# Designing a minibinder against a 4-vinyl reductase domain protein

A binder for a helical surface that mixes oily side chains with charged ones has a difficult bargain to strike. Covering hydrocarbon frees it from water, which is favorable, but covering a charge is costly unless a partner takes the water's place. That was the problem posed by this target, a 4-vinyl reductase (4VR) domain-containing protein from unclassified Deltaproteobacteria.

Target sequence: MKPRTELDVSSEDHQKAFTETSFLLEILTKTIGNVVGRSAPSLGVNAGRQMAKRMPIYLKDPELPEVLAAIANQMKAGFEIEYVCDETGAELSINRCTIREVCQNRGLALGEQTCTMFHYYLAGIAAELHGCATRPGDAAVGEECKFRLTSGRRLR

The starting design was a largely helical minibinder of 67 residues: MERRDDDEEIRRLRESRLSILEFLDPILADAIRNHGGDGGPELRRFQRFLERELELFNALGPRFRDR

Predicted structure:
């Protein structure tokens, strides 16, 4: 018997699956935040650092713009990330964000726990690739999300 | 062409889903490690659901007209 590995699945069915996954994004991040409390930002950062170790990104002593360019390219399927770097970090603008889209479609408040955890996740990725402590600032939410990543002292 | 447009849309949806799952997986794993005792049953239920989502993601093919 040959397994049916390719279902007759429409574009509408994939959209439905995306919607279900997106709903779980909100529920799981809120549930995790409730279980771990004040440790939720640390979880985001830790997850980001672990994810960066698995990404096919190999940089040697990179500057922050090179780090952010690699992140933006790696994540372009779900996110449109723009950035302007300066001597203390970068201003990020996420013009298309799968997470913001989910929140809007579900009538959920933007910039709350789910988005905050994701911004710490991005900071964790940047910290691991850049080699410097990195912290996100508060986000300005609207048609696009804007927030600052502040680079700290070198970790290694 | 129309078939190519459908394939591209499906690819984008799958990639967006993968981005979400990649975000959730390491966060949930770390939370379970740190809180797998008293808070663990609820988190483990979500872990099993996430694992099934990834299994279904890997099993579903976007190609229903050949590649």
């Amino acid at each position: 018997m040959k397994p049916r590995t390719e279902l007759d699945v429409s574009s509408e069915d994939h959209q439905k699956a995306f919607t279900e996954t997106s709903f779980l994004l909100e529920i799981l991040t809120k549930t995790i935040g409730n279980v771990v409390g004040r440790s939720a930002p640390s979880l985001g950062v830790n997850a980001g650092r672990q994810m960066a170790k698995r990404m096919p990104i190999y940089l040697k002593d990179p500057e922050l713009p090179e780090v952010l360019a690699a992140i933006a390219n790696q994540m372009k399927a779900g996110f449109e990330i723009e950035y302007v770097c300066d001597e203390t970090g970068a201003e990020l603008s996420i013009n298309r964000c799968t997470i913001r889209e989910v929140c809007q479609n579900r009538g959920l408040a933007l910039g709350e726990q789910t988005c905050t955890m994701f911004h710490y996740y991005l900071a964790g990725i940047a910290a691991e690739l850049h080699g410097c402590a990195t912290r996100p600032g508060d986000a300005a939410v609207g048609e696009e999300c804007k927030f600052r990543l502040t680079s700290g002292r070198r970790l290694r | 062409m129309e078939r190519r447009d459908d394939d591209e849309e499906i690819r984008r949806l799958r990639e967006s889903r993968l981005s979400i799952l990649e975000f959730l997986d390491p966060i949930l794993a770390d939370a379970i490690r740190n809180h797998g005792g008293d808070g663990g049953p609820e988190l483990r239920r979500f872990q099993r659901f996430l694992e099934r989502e990834l299994e279904l993601f890997n099993a579903l093919g976007p190609r229903f007209r050949d590649r």

Structures and outcomes alike came from comparing computer predictions, not from measurements. Every swap was made in the binder, and each mutant was built from, and compared with, the best design so far.

1. The first mutant combined Leu13Phe and Phe23Asn. Binder Leu13 lay against target His14, Gln15 and Phe18, while binder Phe23 nestled among target Leu25, Met117, Phe118 and Tyr121. Predicted binding after these swaps was greatly reduced, and the starting design stayed. No reliable bound structure emerged. A small polar amide seemed a poor substitute for a ring in such an oily pocket, although the added bulk at position 13 could also have hurt.

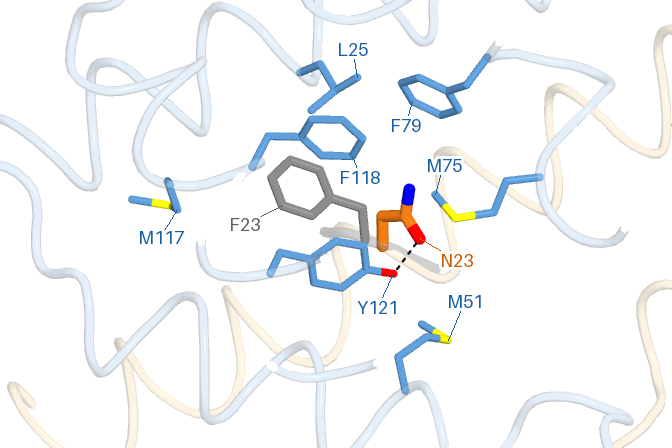
Phe23Asn is shown with the old side chain in gray, the new one in orange, and target residues including Leu25, Met117, Phe118 and Tyr121 in blue. Dashes in these pictures mark polar contacts in a single prediction; the text goes by what most predictions agree on, which may be fewer bonds.

2. Next came Ile10Phe, Leu24Phe and Arg63Lys. Binder Ile10 touched target Ser11 and His14, binder Leu24 met the target's Leu24, Leu25 and Leu28, and Arg63 sat in a binder loop without a steady partner. With these swaps in the binder, computed affinity fell, and they were dropped. The binder's placement was uncertain, but rigid rings may have fitted badly where branched chains had been.

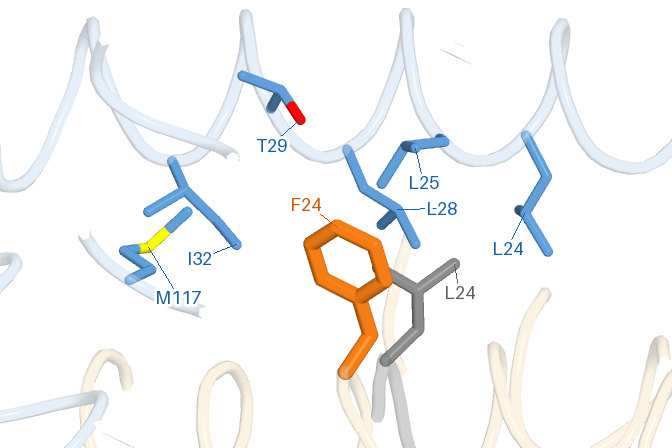
Leu24Phe is shown near target Leu24, Leu25, Leu28 and Ile32.

3. Ser19Asp and Glu53Ser changed a serine resting on target Phe79 and a glutamate close to the like charge of target Glu20. There was reason to expect weaker binding, so neither was kept. The complex could not be modelled with confidence. Perhaps the cost of placing a carboxylate against an aromatic ring outweighed any relief from repulsion.

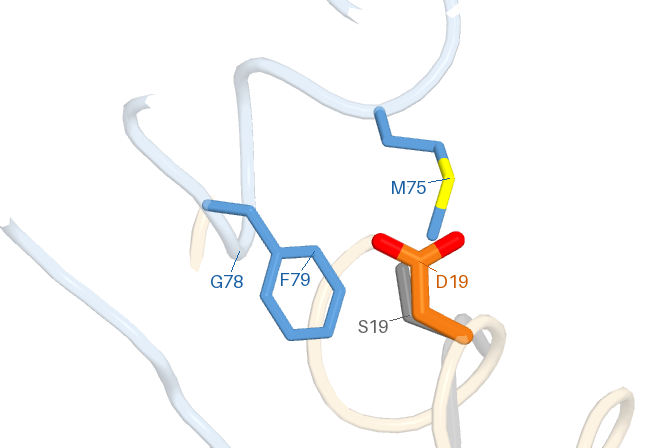
Ser19Asp is shown beside target Met75, Gly78 and Phe79.

4. Ala31Lys and Glu42Asn replaced residues that touched target Ile32 and Thr31, respectively. Modelled binding after this pair was much poorer, and the starting design remained. With no dependable structure, one could only suspect that a long, charged lysine did not suit the spot where alanine's methyl group had met hydrocarbon.

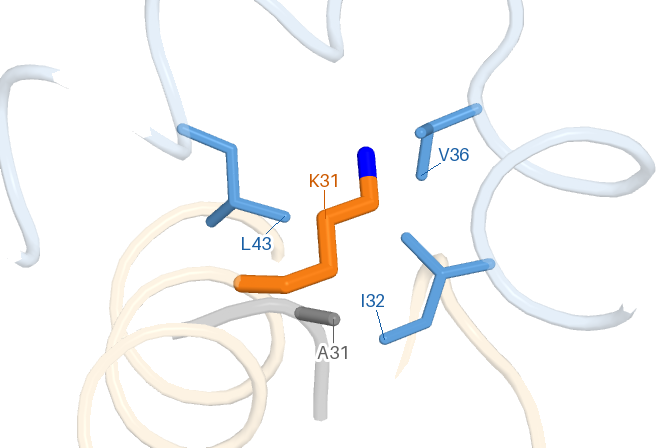
Ala31Lys is shown with target Ile32, Val36 and Leu43.

5. Leu24Tyr altered the residue facing target Leu24, Leu25 and Leu28, and Leu60Ile altered one that only grazed target Val9. When both went into the binder, predicted affinity dropped, and they were discarded. The bound arrangement was again unclear. Both aromatic replacements at position 24 had accompanied losses, suggesting that this leucine patch preferred a smaller, aliphatic partner.

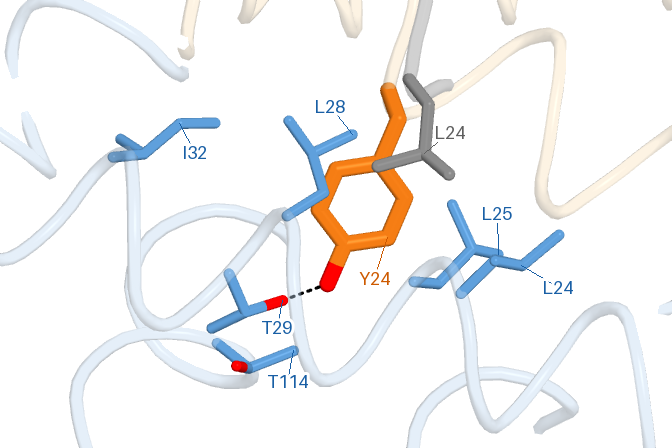
Leu24Tyr is shown near target Leu24, Leu25, Leu28 and Thr29.

6. This mutant carried Glu9Arg, Ser16Val and Glu22Asp. Binder Glu9 brushed target Ser11, binder Ser16 lay on target Phe18, and binder Glu22 rested against target Met51. The swaps were expected to weaken binding and were left behind. No trustworthy complex was available to explain why, though valine and aspartate are both rather poor helix formers.

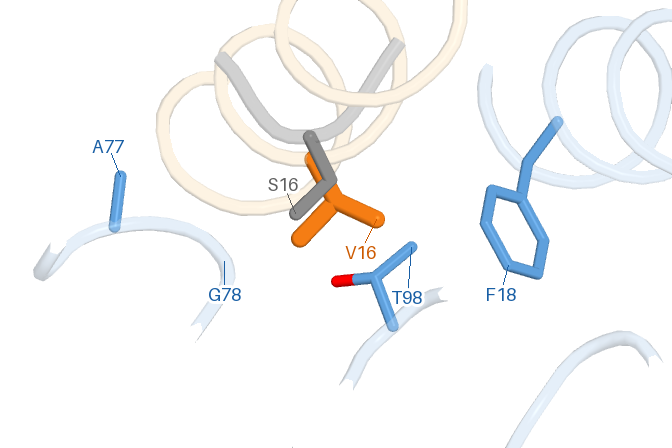
Ser16Val is shown with target Phe18, Ala77, Gly78 and Thr98.

7. Phe23Leu changed the ring held by target Leu25, Met117, Phe118 and Tyr121, while Leu60Phe changed the residue skimming target Val9. Computed binding after the swaps was reduced, leaving the starting design in place. The mutant could not be positioned reliably. Leucine preserved the oily character at position 23, so if that swap was responsible, the pocket probably also required the size or flatness of a ring.

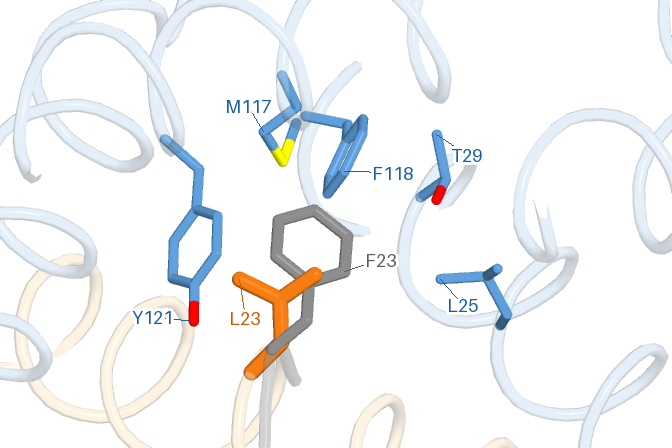
Phe23Leu is shown among target Leu25, Met117, Phe118 and Tyr121.

8. Asp30Glu lengthened a side chain lying against target Leu43, and Asp66Val changed a loop residue with no lasting target contact. With this pair in the binder, predicted affinity rose, and the mutant became the best design so far. Binder Glu30 still touched target Leu43, reached target Asn46 and Ala47, and hydrogen-bonded to that asparagine. Nearby, binder Pro26 picked up target Tyr121. Since binder Val66 found no partner, glutamate's extra reach was the likelier explanation, although it was not tested alone.

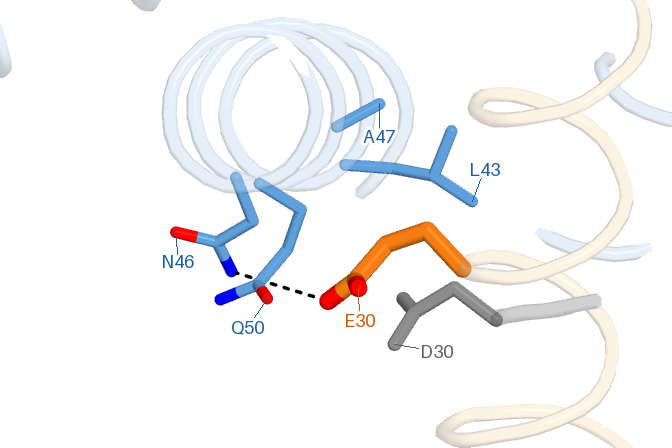
Asp30Glu is shown with target Leu43, Asn46, Ala47 and Gln50.

9. Phe23Met was paired with Pro26Asp. Binder Phe23 now touched target Ile99 as well as its earlier neighbors, and binder Pro26 lay against target Ala47, Met51 and Tyr121. There was reason to expect far weaker binding, and the pair was rejected. The methionine kept only target Phe118 and Tyr121. The aspartate left target Met51 but formed a salt bridge with target Arg54 and a hydrogen bond to target Tyr121. Those polar links apparently could not repay the lost nonpolar packing.

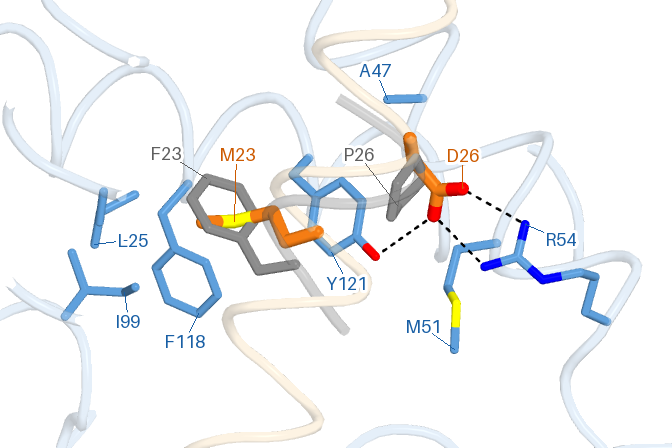
Phe23Met and Pro26Asp are shown with target residues including Ala47, Arg54, Phe118 and Tyr121.

10. Ser16Lys replaced the serine on target Phe18, and Phe46Gln replaced a ring spanning target Leu24, Ile27, Leu28 and Thr31. Predicted binding after these swaps was improved, and both were carried forward. Binder Lys16 lay along target Phe18 and Thr98 and made a salt bridge with target Glu101, whereas binder Gln46 retained only target Leu28. Unlike the valine tried earlier, lysine offered a long hydrocarbon stem with a charged tip. That plausibly helped, but the swaps' contributions could not be separated.

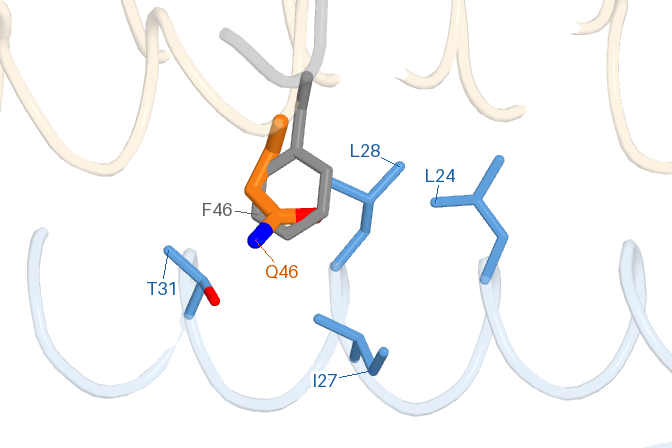
Phe46Gln is shown beside target Leu24, Ile27, Leu28 and Thr31.

11. Pro26Tyr, Glu30His and Gly39Thr came together. The proline touched target Ala47 and Met51, the glutamate met target Leu43 and hydrogen-bonded to target Asn46, and the glycine hardly reached target Val35. When these went in, computed affinity fell sharply, so none was kept. The tyrosine added target Gln50 and a hydrogen bond to target Arg54, and the threonine settled on target Val35. However, the histidine lost the glutamate's hydrogen bond and leucine contact, and binder Asp25 lost a salt bridge to target Arg54. The new contacts may have come at the expense of better ones.

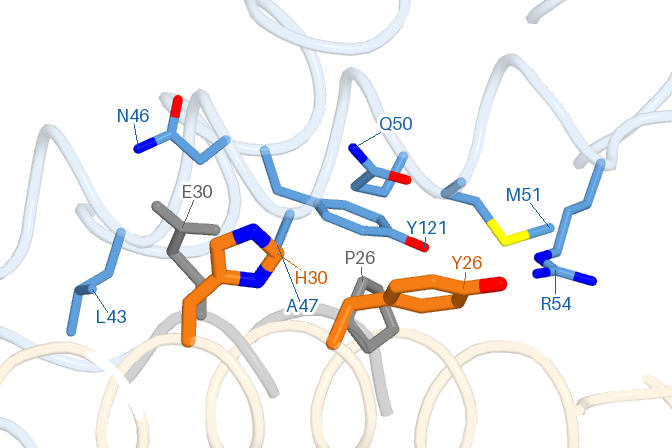
Pro26Tyr and Glu30His are shown with target residues including Asn46, Gln50, Met51 and Arg54.

12. Asp25Asn, Pro26Asn and Leu28Phe changed, in turn, the salt-bridge partner of target Arg54, the proline on target Ala47 and Met51, and a leucine touching the target's own Leu28. Binding was expected to be weaker, and the mutant was set aside. Binder Asn25 had no stable partner, binder Asn26 hydrogen-bonded to target Arg54 and Tyr121, and the new ring touched target Leu28 and Ile32. Once more, hydrogen bonds from position 26 seemed insufficient to offset losses around it.

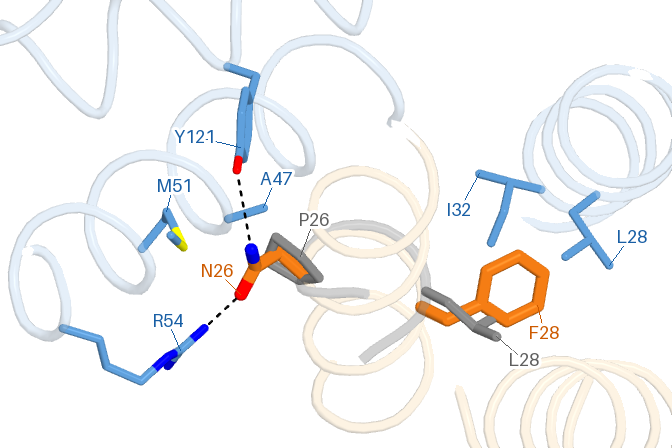
Pro26Asn and Leu28Phe are shown with target residues including Leu28, Ile32, Arg54 and Tyr121.

13. Asp25Gln replaced the acid paired with target Arg54, and Phe49Lys replaced a ring on target Leu24. Modelled binding afterward was about the same, and the best design so far stood. The glutamine hydrogen-bonded to the arginine, and the lysine still touched the leucine. Each new residue may have preserved enough of its predecessor's role, with glutamine reaching a partner that the shorter asparagine had missed.

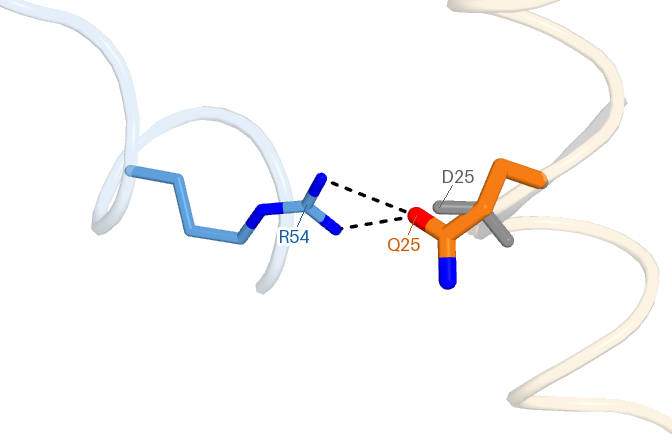
Asp25Gln is shown with target Arg54.

14. Glu15Arg reversed a charge beside target Ala77, while Glu30Asp shortened the residue engaging target Leu43 and Asn46. With both in the binder, predicted affinity declined, and neither was adopted. Each position kept its partners, including the hydrogen bond to target Asn46, so local contacts did not explain the result. A subtle shift may have mattered, because binder Ser19 lost a hydrogen bond to the backbone of target Gly78, binder Lys16 left target Thr98, and binder Asp25 lost its salt bridge.

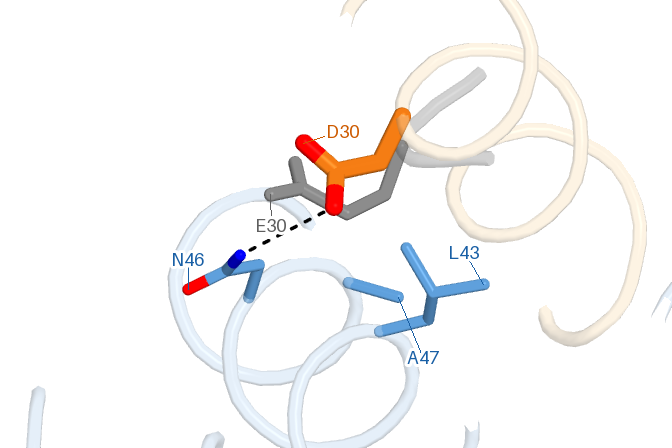
Glu30Asp is shown beside target Leu43, Asn46 and Ala47.

15. This mutant combined Arg17Glu, Asp38Arg and Leu60Met. Binder Arg17 lay on target Ala17 and Phe18 and hydrogen-bonded to target Thr21, while the other positions had no consistent contact. There was reason to expect stronger binding, and all three swaps joined the best design so far. Binder Glu17 kept the packing without the hydrogen bond, binder Arg38 stayed unengaged, and binder Met60 reached target Asp13, His14 and Ala17. Flexible methionine may have extended the interface, though the charge reversals could also have contributed.

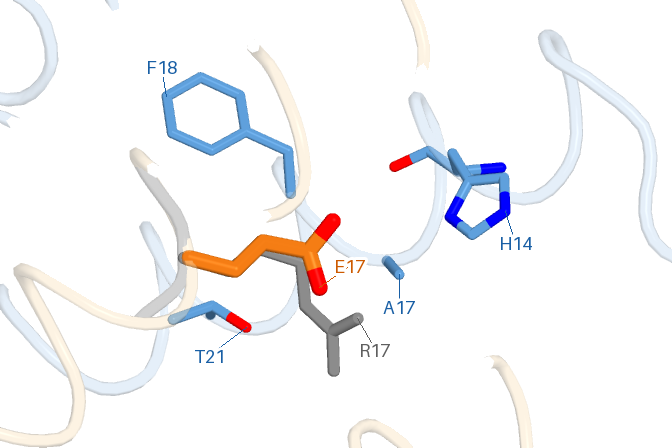
Arg17Glu is shown with target His14, Ala17, Phe18 and Thr21.

16. Phe23Met and Asp25Gly replaced the ring among target Leu25, Ile99, Met117, Phe118 and Tyr121 and the acid bridging to target Arg54. Computed binding after the swaps was reduced, and they were dropped. Methionine lost touch with target Leu25 and Met117, and glycine made no steady contact. An underfilled pocket, a missing salt bridge and a floppier helix were all plausible causes.

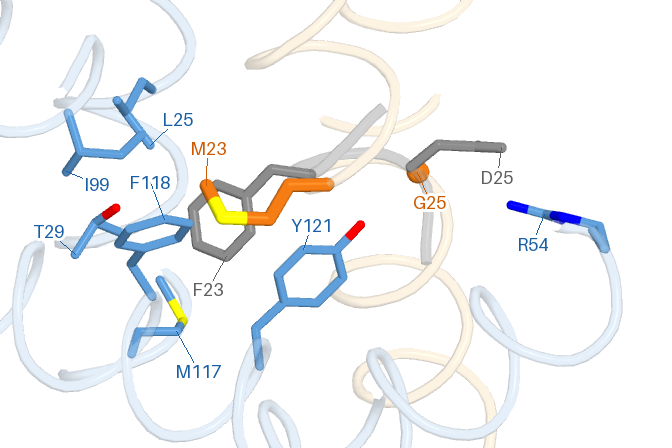
Phe23Met and Asp25Gly are shown with target residues including Leu25, Arg54, Ile99, Phe118 and Tyr121.

17. Glu53Met changed a residue touching target Leu24 near the like charge of target Glu20, and Phe64Leu changed a loop residue with no regular partner. When these went into the binder, predicted affinity roughly held, and they were not retained. Methionine lay against target Glu20, Thr21 and Leu24. The lack of a gain suggested that the apparent repulsion had cost little, perhaps because water screened it.

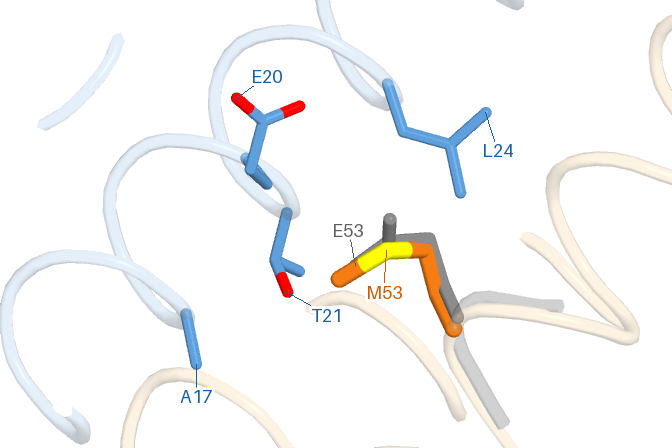
Glu53Met is shown with target Ala17, Glu20, Thr21 and Leu24.

18. Arg12Glu, in the helix, and Phe64Leu, in the loop, both replaced residues without persistent target contacts. Binding was expected to be neither clearly stronger nor weaker, so the best design so far stayed. Neither new residue engaged the target, which probably explained the indifference. Elsewhere, binder Glu9 gained a hydrogen bond to target Ser11 without evident benefit.

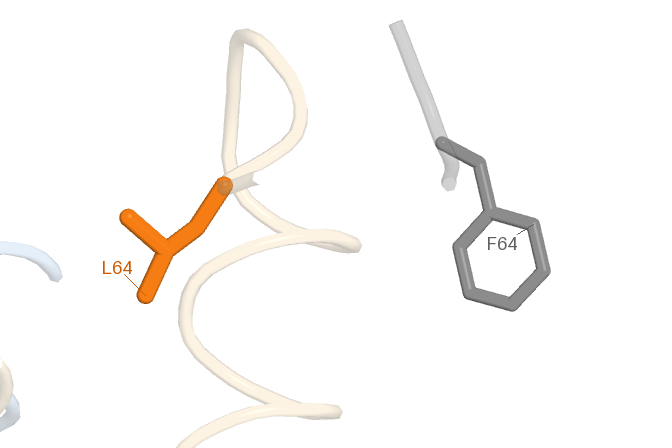
Phe64Leu is shown with the old binder laid onto the new pose and no target residue close enough to draw.

19. Phe23Tyr added a hydroxyl to the ring surrounded by target Leu25, Ile99, Met117, Phe118 and Tyr121, and Leu43Ile reshaped a residue on target Val35. Predicted binding after this pair was reduced, and it was not kept. The tyrosine hydrogen-bonded to the backbone of target Phe118 but lost target Met117, while the isoleucine kept its partner. Burying the hydroxyl may have cost more than the bond returned, although isoleucine's weaker preference for helices could also have mattered.

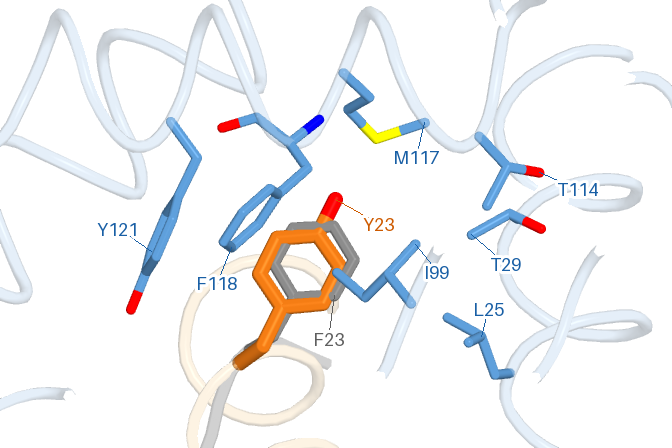
Phe23Tyr is shown among target Leu25, Ile99, Met117, Phe118 and Tyr121.

The best design overall was mutant 15, which carried Ser16Lys, Arg17Glu, Asp30Glu, Asp38Arg, Phe46Gln, Leu60Met and Asp66Val. Its predicted binding was far better than that of the starting design, and its interface was modelled with confidence.

Final sequence: MERRDDDEEIRRLREKELSILEFLDPILAEAIRNHGGRGGPELRRQQRFLERELELFNAMGPRFRVR

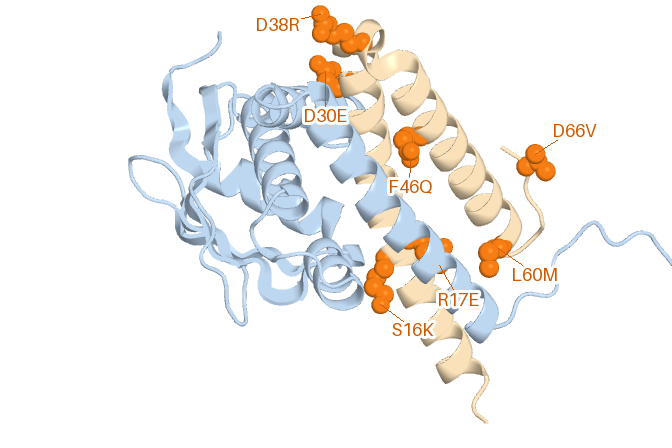
The final complex is shown with the target in pale blue, the binder in pale orange, and side chains that differ from the start as orange spheres.

The predictions favored a closely fitted nonpolar center. Binder Phe23 filled the pocket formed by target Leu25, Ile99, Met117, Phe118 and Tyr121, and every mutant that put asparagine, leucine, methionine or tyrosine there fared worse, though always with another swap present. Binder Ile20, Leu24, Pro26, Ile27 and Ala31 extended that oily surface.

Around the center, the favored designs had long side chains that could pack while reaching a partner. Binder Lys16 paired with target Glu101, binder Glu30 hydrogen-bonded to target Asn46, and binder Met60 covered target Asp13, His14 and Ala17. They also kept a small serine at binder position 19 for the backbone of target Gly78, and a partner for target Arg54 at binder position 25, where glutamine appeared able to stand in for aspartate.

Because swaps came in groups, the cautions were inferences too. In the binder, the predictions favored avoiding aromatic rings at position 24, charges at 19 and 31, and replacement of the proline at 26. Above all, they favored keeping the nonpolar fit at the center over trading it for extra hydrogen bonds.